The target is the uncharacterized protein MJ0404 from Methanocaldococcus jannaschii.

Target sequence: MKKIFIYPPNSLILTDLVERFGHKPLNLNIVIGKLVRNPEIDSPPMNITDEEPKKGLKYAAVEVPSGVRGRMALIGPLIEEAEAAIIMDDAPIAFGCIGCQRTNELTLYLVRRKNIPILRVKYPTNEEEAEILVNKIANFLKSLEENQEN

Starting minibinder sequence: NSMEERVRRAVERYKRIYDELLRIMERLARRRGSRDIELLVERMKENREESIRIFAMYIRMNLRLDQ

Every structure and binding change here is a computational prediction, not an experimental observation.

Problem: In the model, does R13F with M61V tighten or loosen the complex?

Solution: It loosens the modelled complex greatly. On the binder's second helix, M61 reaches target M46, I48 and L74, while the shorter valine keeps only I48. On the first helix, F13 gains target F95, apparently too little compensation. The starting design remains the baseline.

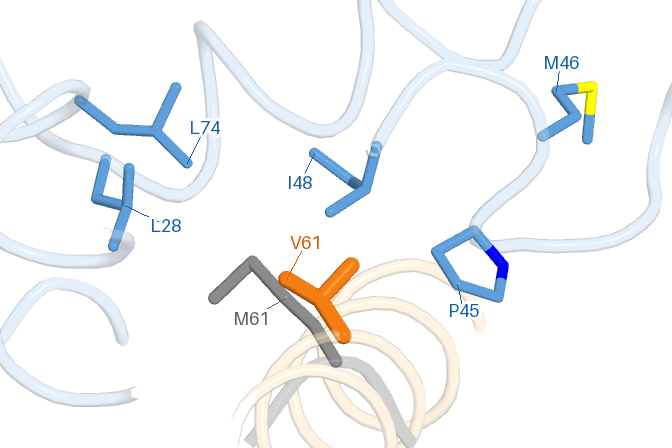
M61V near target M46, I48 and L74, with the old side chain gray, the new one orange and target residues blue. In every panel, a dashed line is a polar contact in that particular model; the text goes by what most predictions agree on, which may be fewer bonds.

Problem: Does the I17Y, L28K variant weaken or strengthen association?

Solution: It sharply weakens predicted association, and the model finds no reliable placement. In the baseline's first helix, I17 rests on target P92, and L28 on target A130 and E131. Extra bulk at one site or charge at the other may spoil that fit.

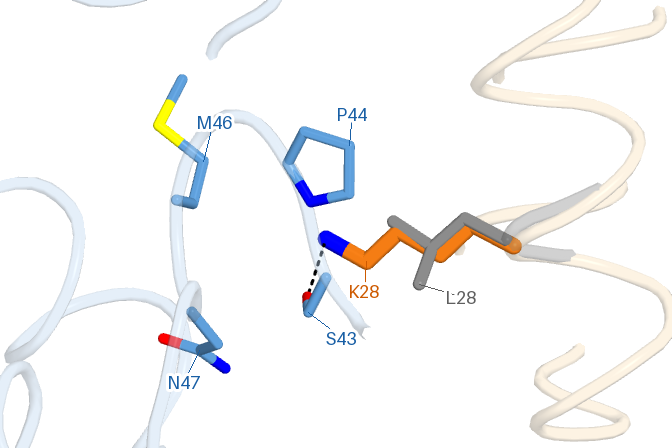
L28K near target S43, P44, M46 and N47, with the baseline superimposed.

Problem: Would E50D with N62E hurt the binder's grip?

Solution: Yes, predicted binding weakens. Binder N62, late in the second helix, hydrogen-bonds to target R71 and touches C97. Glutamate only leans on R71, forming no salt bridge despite its charge. Binder D50 gains a salt bridge to target R37, which does not rescue the pair.

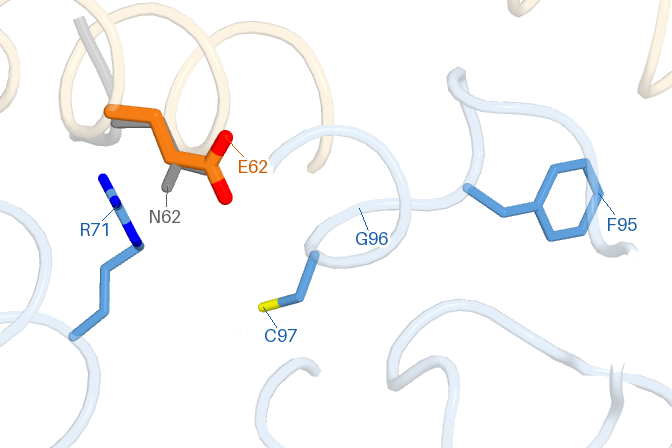
N62E beside target R71, F95 and C97.

Problem: Does E50D with M61I tighten or loosen the complex?

Solution: It loosens the modelled complex. Binder D50 again pairs with target R37, while I61 keeps target M46 and I48 and trades L74 for I32. Both branched replacements for methionine miss L74, suggesting that reach matters, though neither is tested alone.

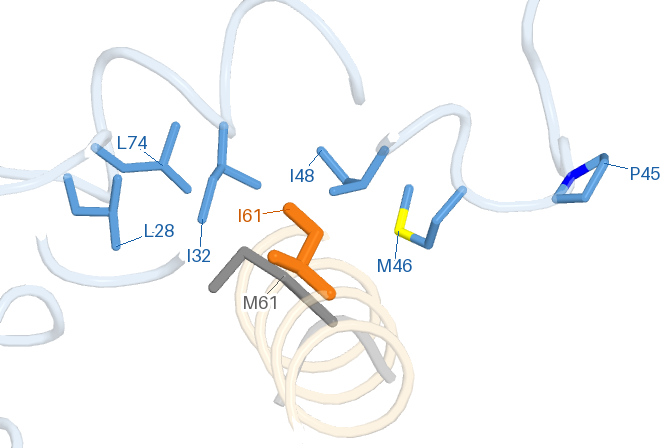
M61I among target I32, M46, I48 and L74.

Problem: Does the N62W, L65N variant weaken or strengthen association?

Solution: Predicted association is much weaker. Binder W62 exchanges the hydrogen bond to target R71 for one to the G99 backbone. Binder N65 leaves leucine's spot on target I48 and G70 for P44, P45, S66 and G67. The whole binder shifts, and the new hydrogen bonds seem a poor trade for the original packing.

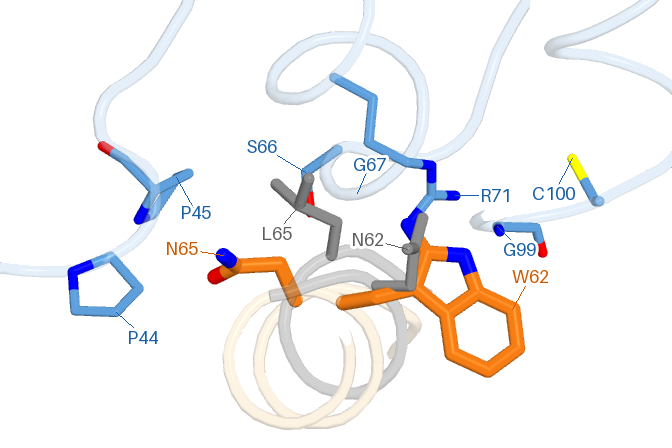
N62W and L65N with target P44, P45, S66, G67, R71 and G99.

Problem: Would Y58M with I59V hurt the binder's grip?

Solution: Yes, severely in the model, which leaves the binding position uncertain. Baseline Y58 lies against target L28 and I32, whereas I59 only grazes target F95. Losing the aromatic ring is therefore the likelier cause.

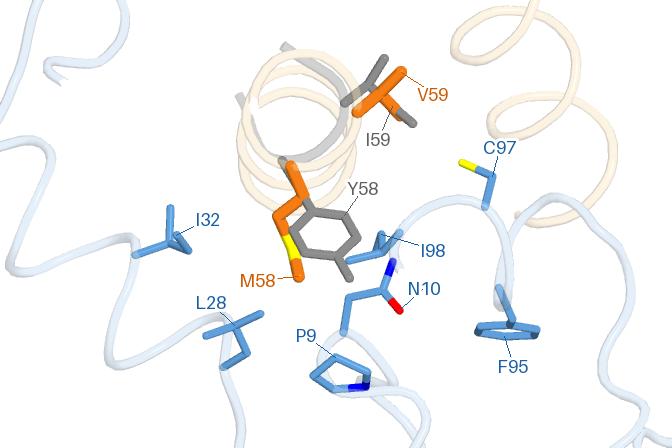
Y58M and I59V near target L28, I32 and F95.

Problem: Does M57A with N62T tighten or loosen the complex?

Solution: It tightens the modelled complex, and this variant becomes the baseline. Binder A57 gives up most of methionine's contact with target V36, while T62 keeps the hydrogen bond to target R71 but loses C97. These local changes do not explain the gain, although the first helix picks up target N10, A94 and F95.

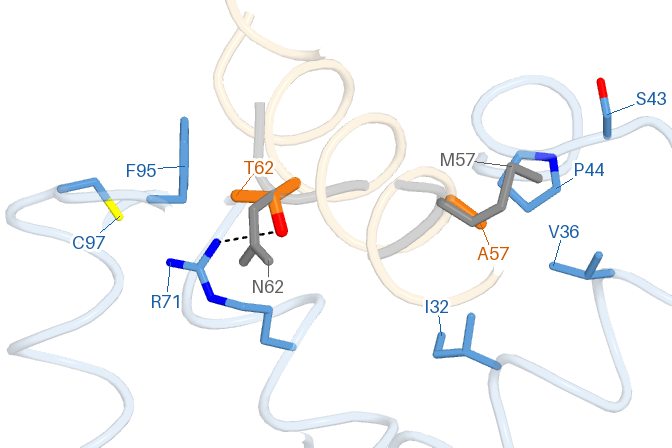
M57A and N62T with target I32, V36, R71 and C97.

Problem: Does the I17L, L21A variant weaken or strengthen association?

Solution: It greatly weakens predicted association, with no dependable docking. Baseline I17 covers target P92 and A94, and L21 sits against target I13, Y123 and P124. Alanine probably leaves that hydrophobic patch underfilled, though reshaping position 17 may contribute.

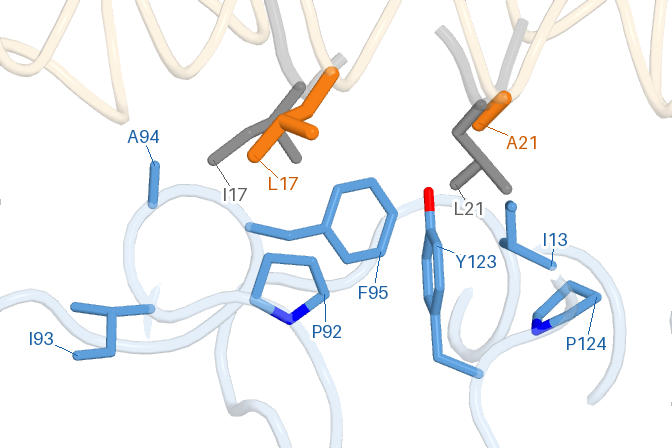
I17L and L21A near target I13, P92, A94 and Y123.

Problem: Would D36L with R53E hurt the binder's grip?

Solution: No, predicted binding improves, and both substitutions are kept. At the start of the second helix, D36 forms a salt bridge with target R20. Leucine instead meets target L17, and nearby binder L40 gains target V134, so nonpolar packing seems to suit this spot. Position 53 has little target contact in either form.

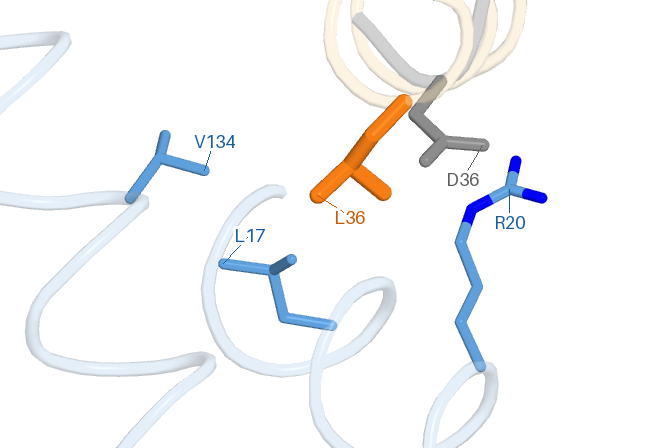
D36L beside target L17, R20 and V134.

Problem: Does R31Y with L36K tighten or loosen the complex?

Solution: The modelled complex is far looser, and its arrangement is unclear. Tyrosine cannot reproduce binder R31's salt bridge to target E128, and lysine puts a charge where L36 meets the hydrophobic target L17. Either could be responsible.

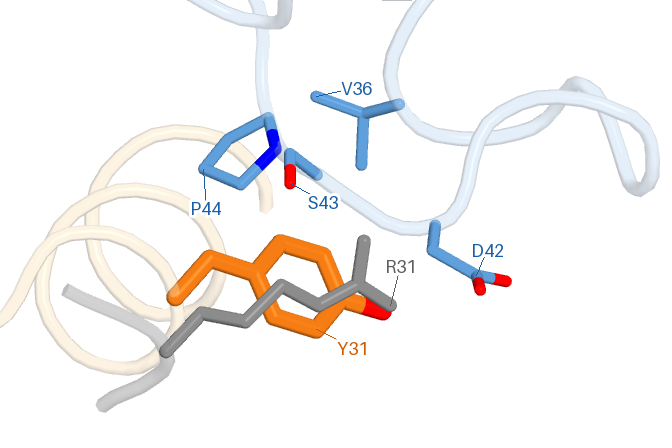
R31Y near target V36, D42, S43 and P44, with the baseline superimposed.

Problem: Does the Y14W, M25R variant weaken or strengthen association?

Solution: Predicted association falls steeply, and no trustworthy pose emerges. In the baseline's first helix, M25 contacts target I13, a nonpolar partner that probably suits arginine poorly. Binder Y14 only brushes target N10, but a larger ring might also crowd the interface.

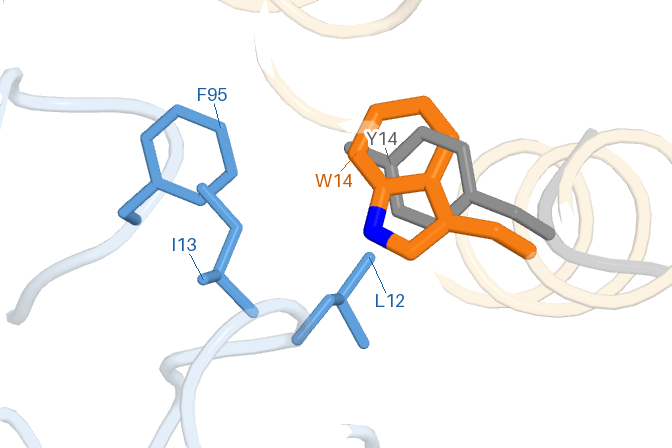
Y14W near target L12, I13 and F95, with the baseline superimposed.

Problem: Would L28A with R32S hurt the binder's grip?

Solution: No, predicted binding improves slightly, and both join the baseline. Binder A28 keeps target E127 but drops A130 and E131, while S32 touches target E131 without arginine's salt bridge. Smaller side chains may let neighbors settle: binder L21 gains target P124, and binder L36 gains target F21.

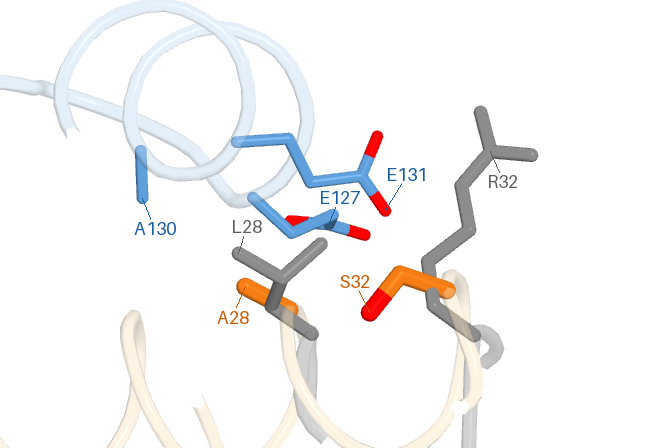
L28A and R32S facing target E127, A130 and E131.

Problem: Does R27T with S32Y tighten or loosen the complex?

Solution: Neither; modelled binding is about the same, so the baseline stays. Binder T27 still touches target E127 but loses the salt bridge, while Y32 spreads across target E127, E128 and E131. The loss and gain may cancel.

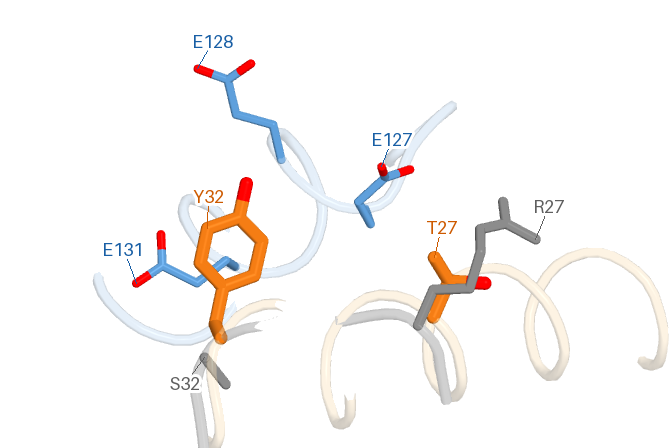
R27T and S32Y facing target E127, E128 and E131.

Problem: Does the R13L, A28K variant weaken or strengthen association?

Solution: It weakens predicted association drastically, and the binder cannot be placed with confidence. Baseline R13 merely skims target I93, and A28 meets target E127. Both variants with lysine at 28 fare badly despite the acidic neighborhood, hinting at a poor fit, but each carries a second substitution.

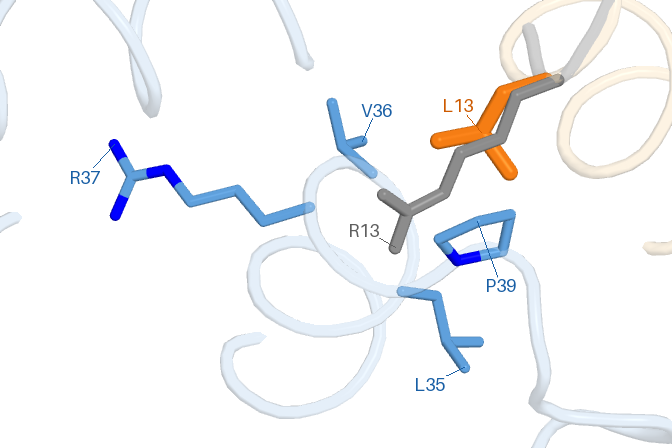
R13L near target L35, V36, R37 and P39, with the baseline superimposed.

Problem: Would I59V with T62N hurt the binder's grip?

Solution: No, the predicted grip is slightly better, making this the new baseline. Binder V59 meets target I98, where isoleucine has no consistent partner, and the restored N62 retains the hydrogen bond to target R71. Valine's acceptance here also points toward Y58M as the trouble in their earlier pairing.

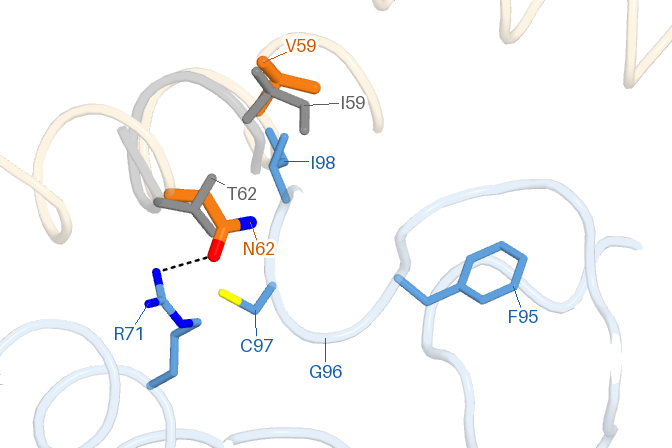
I59V and T62N near target R71, F95 and I98.

Problem: Does L40I with N62A tighten or loosen the complex?

Solution: Neither; computed binding holds roughly steady, and neither substitution is kept. Binder I40 retains target L17 and V134 while swapping D16 for I13. Binder A62 touches target F95 and uses its backbone to hydrogen-bond to target R71, so a polar side chain appears optional here.

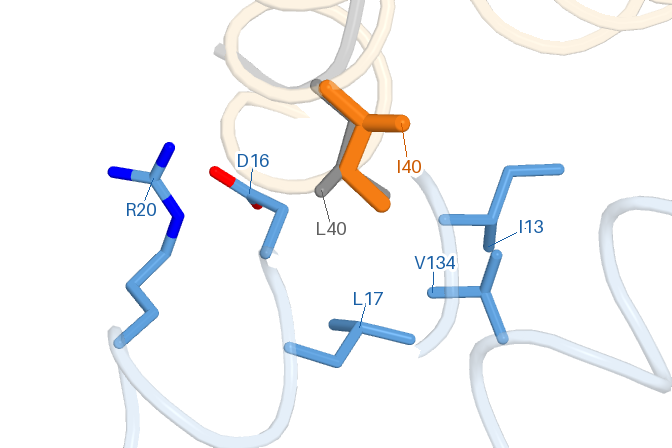
L40I among target I13, D16, L17 and V134.

The best design overall carries L28A, R32S, D36L, R53E, M57A and I59V. It has a confidently modelled interface and is predicted to bind far better than the start.

Final sequence: NSMEERVRRAVERYKRIYDELLRIMERAARRSGSRLIELLVERMKENREESIEIFAAYVRMNLRLDQ

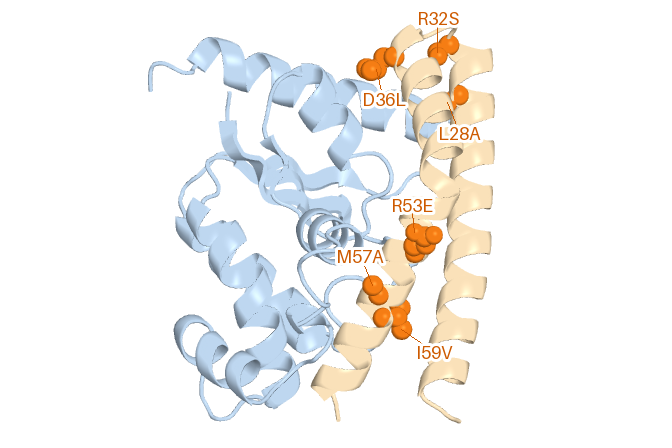
The final complex, with the target pale blue, the binder pale orange and side chains that differ from the start as orange spheres.

The predictions favor a binder that lays hydrophobic side chains along both helices. On the first, I17, L21 and M25 cover the target surface around P92, Y123 and I13. On the second, leucine at 36 and leucine or isoleucine at 40 meet target L17 and V134. Farther along, an aromatic Y58, a long, flexible M61 and a nonpolar L65 cover target L28, I32, M46, I48 and L74.

Around this core, the model accepts small residues at binder positions 28, 32 and 57, and valine at 59. It favors a compact, neutral residue at 62 that preserves a hydrogen bond to target R71. Binder arginines 27 and 31 complement the target's glutamates, although the salt bridge from 27 appears replaceable.

Because the substitutions come in pairs, blame for any one is an inference. Still, the predictions argue against shrinking 21, removing the ring at 58, placing valine or isoleucine at 61, adding positive charge at 25, 28 or 36, and putting glutamate or tryptophan at 62. Preserving well-fitted nonpolar packing looks more useful on this target than adding salt bridges.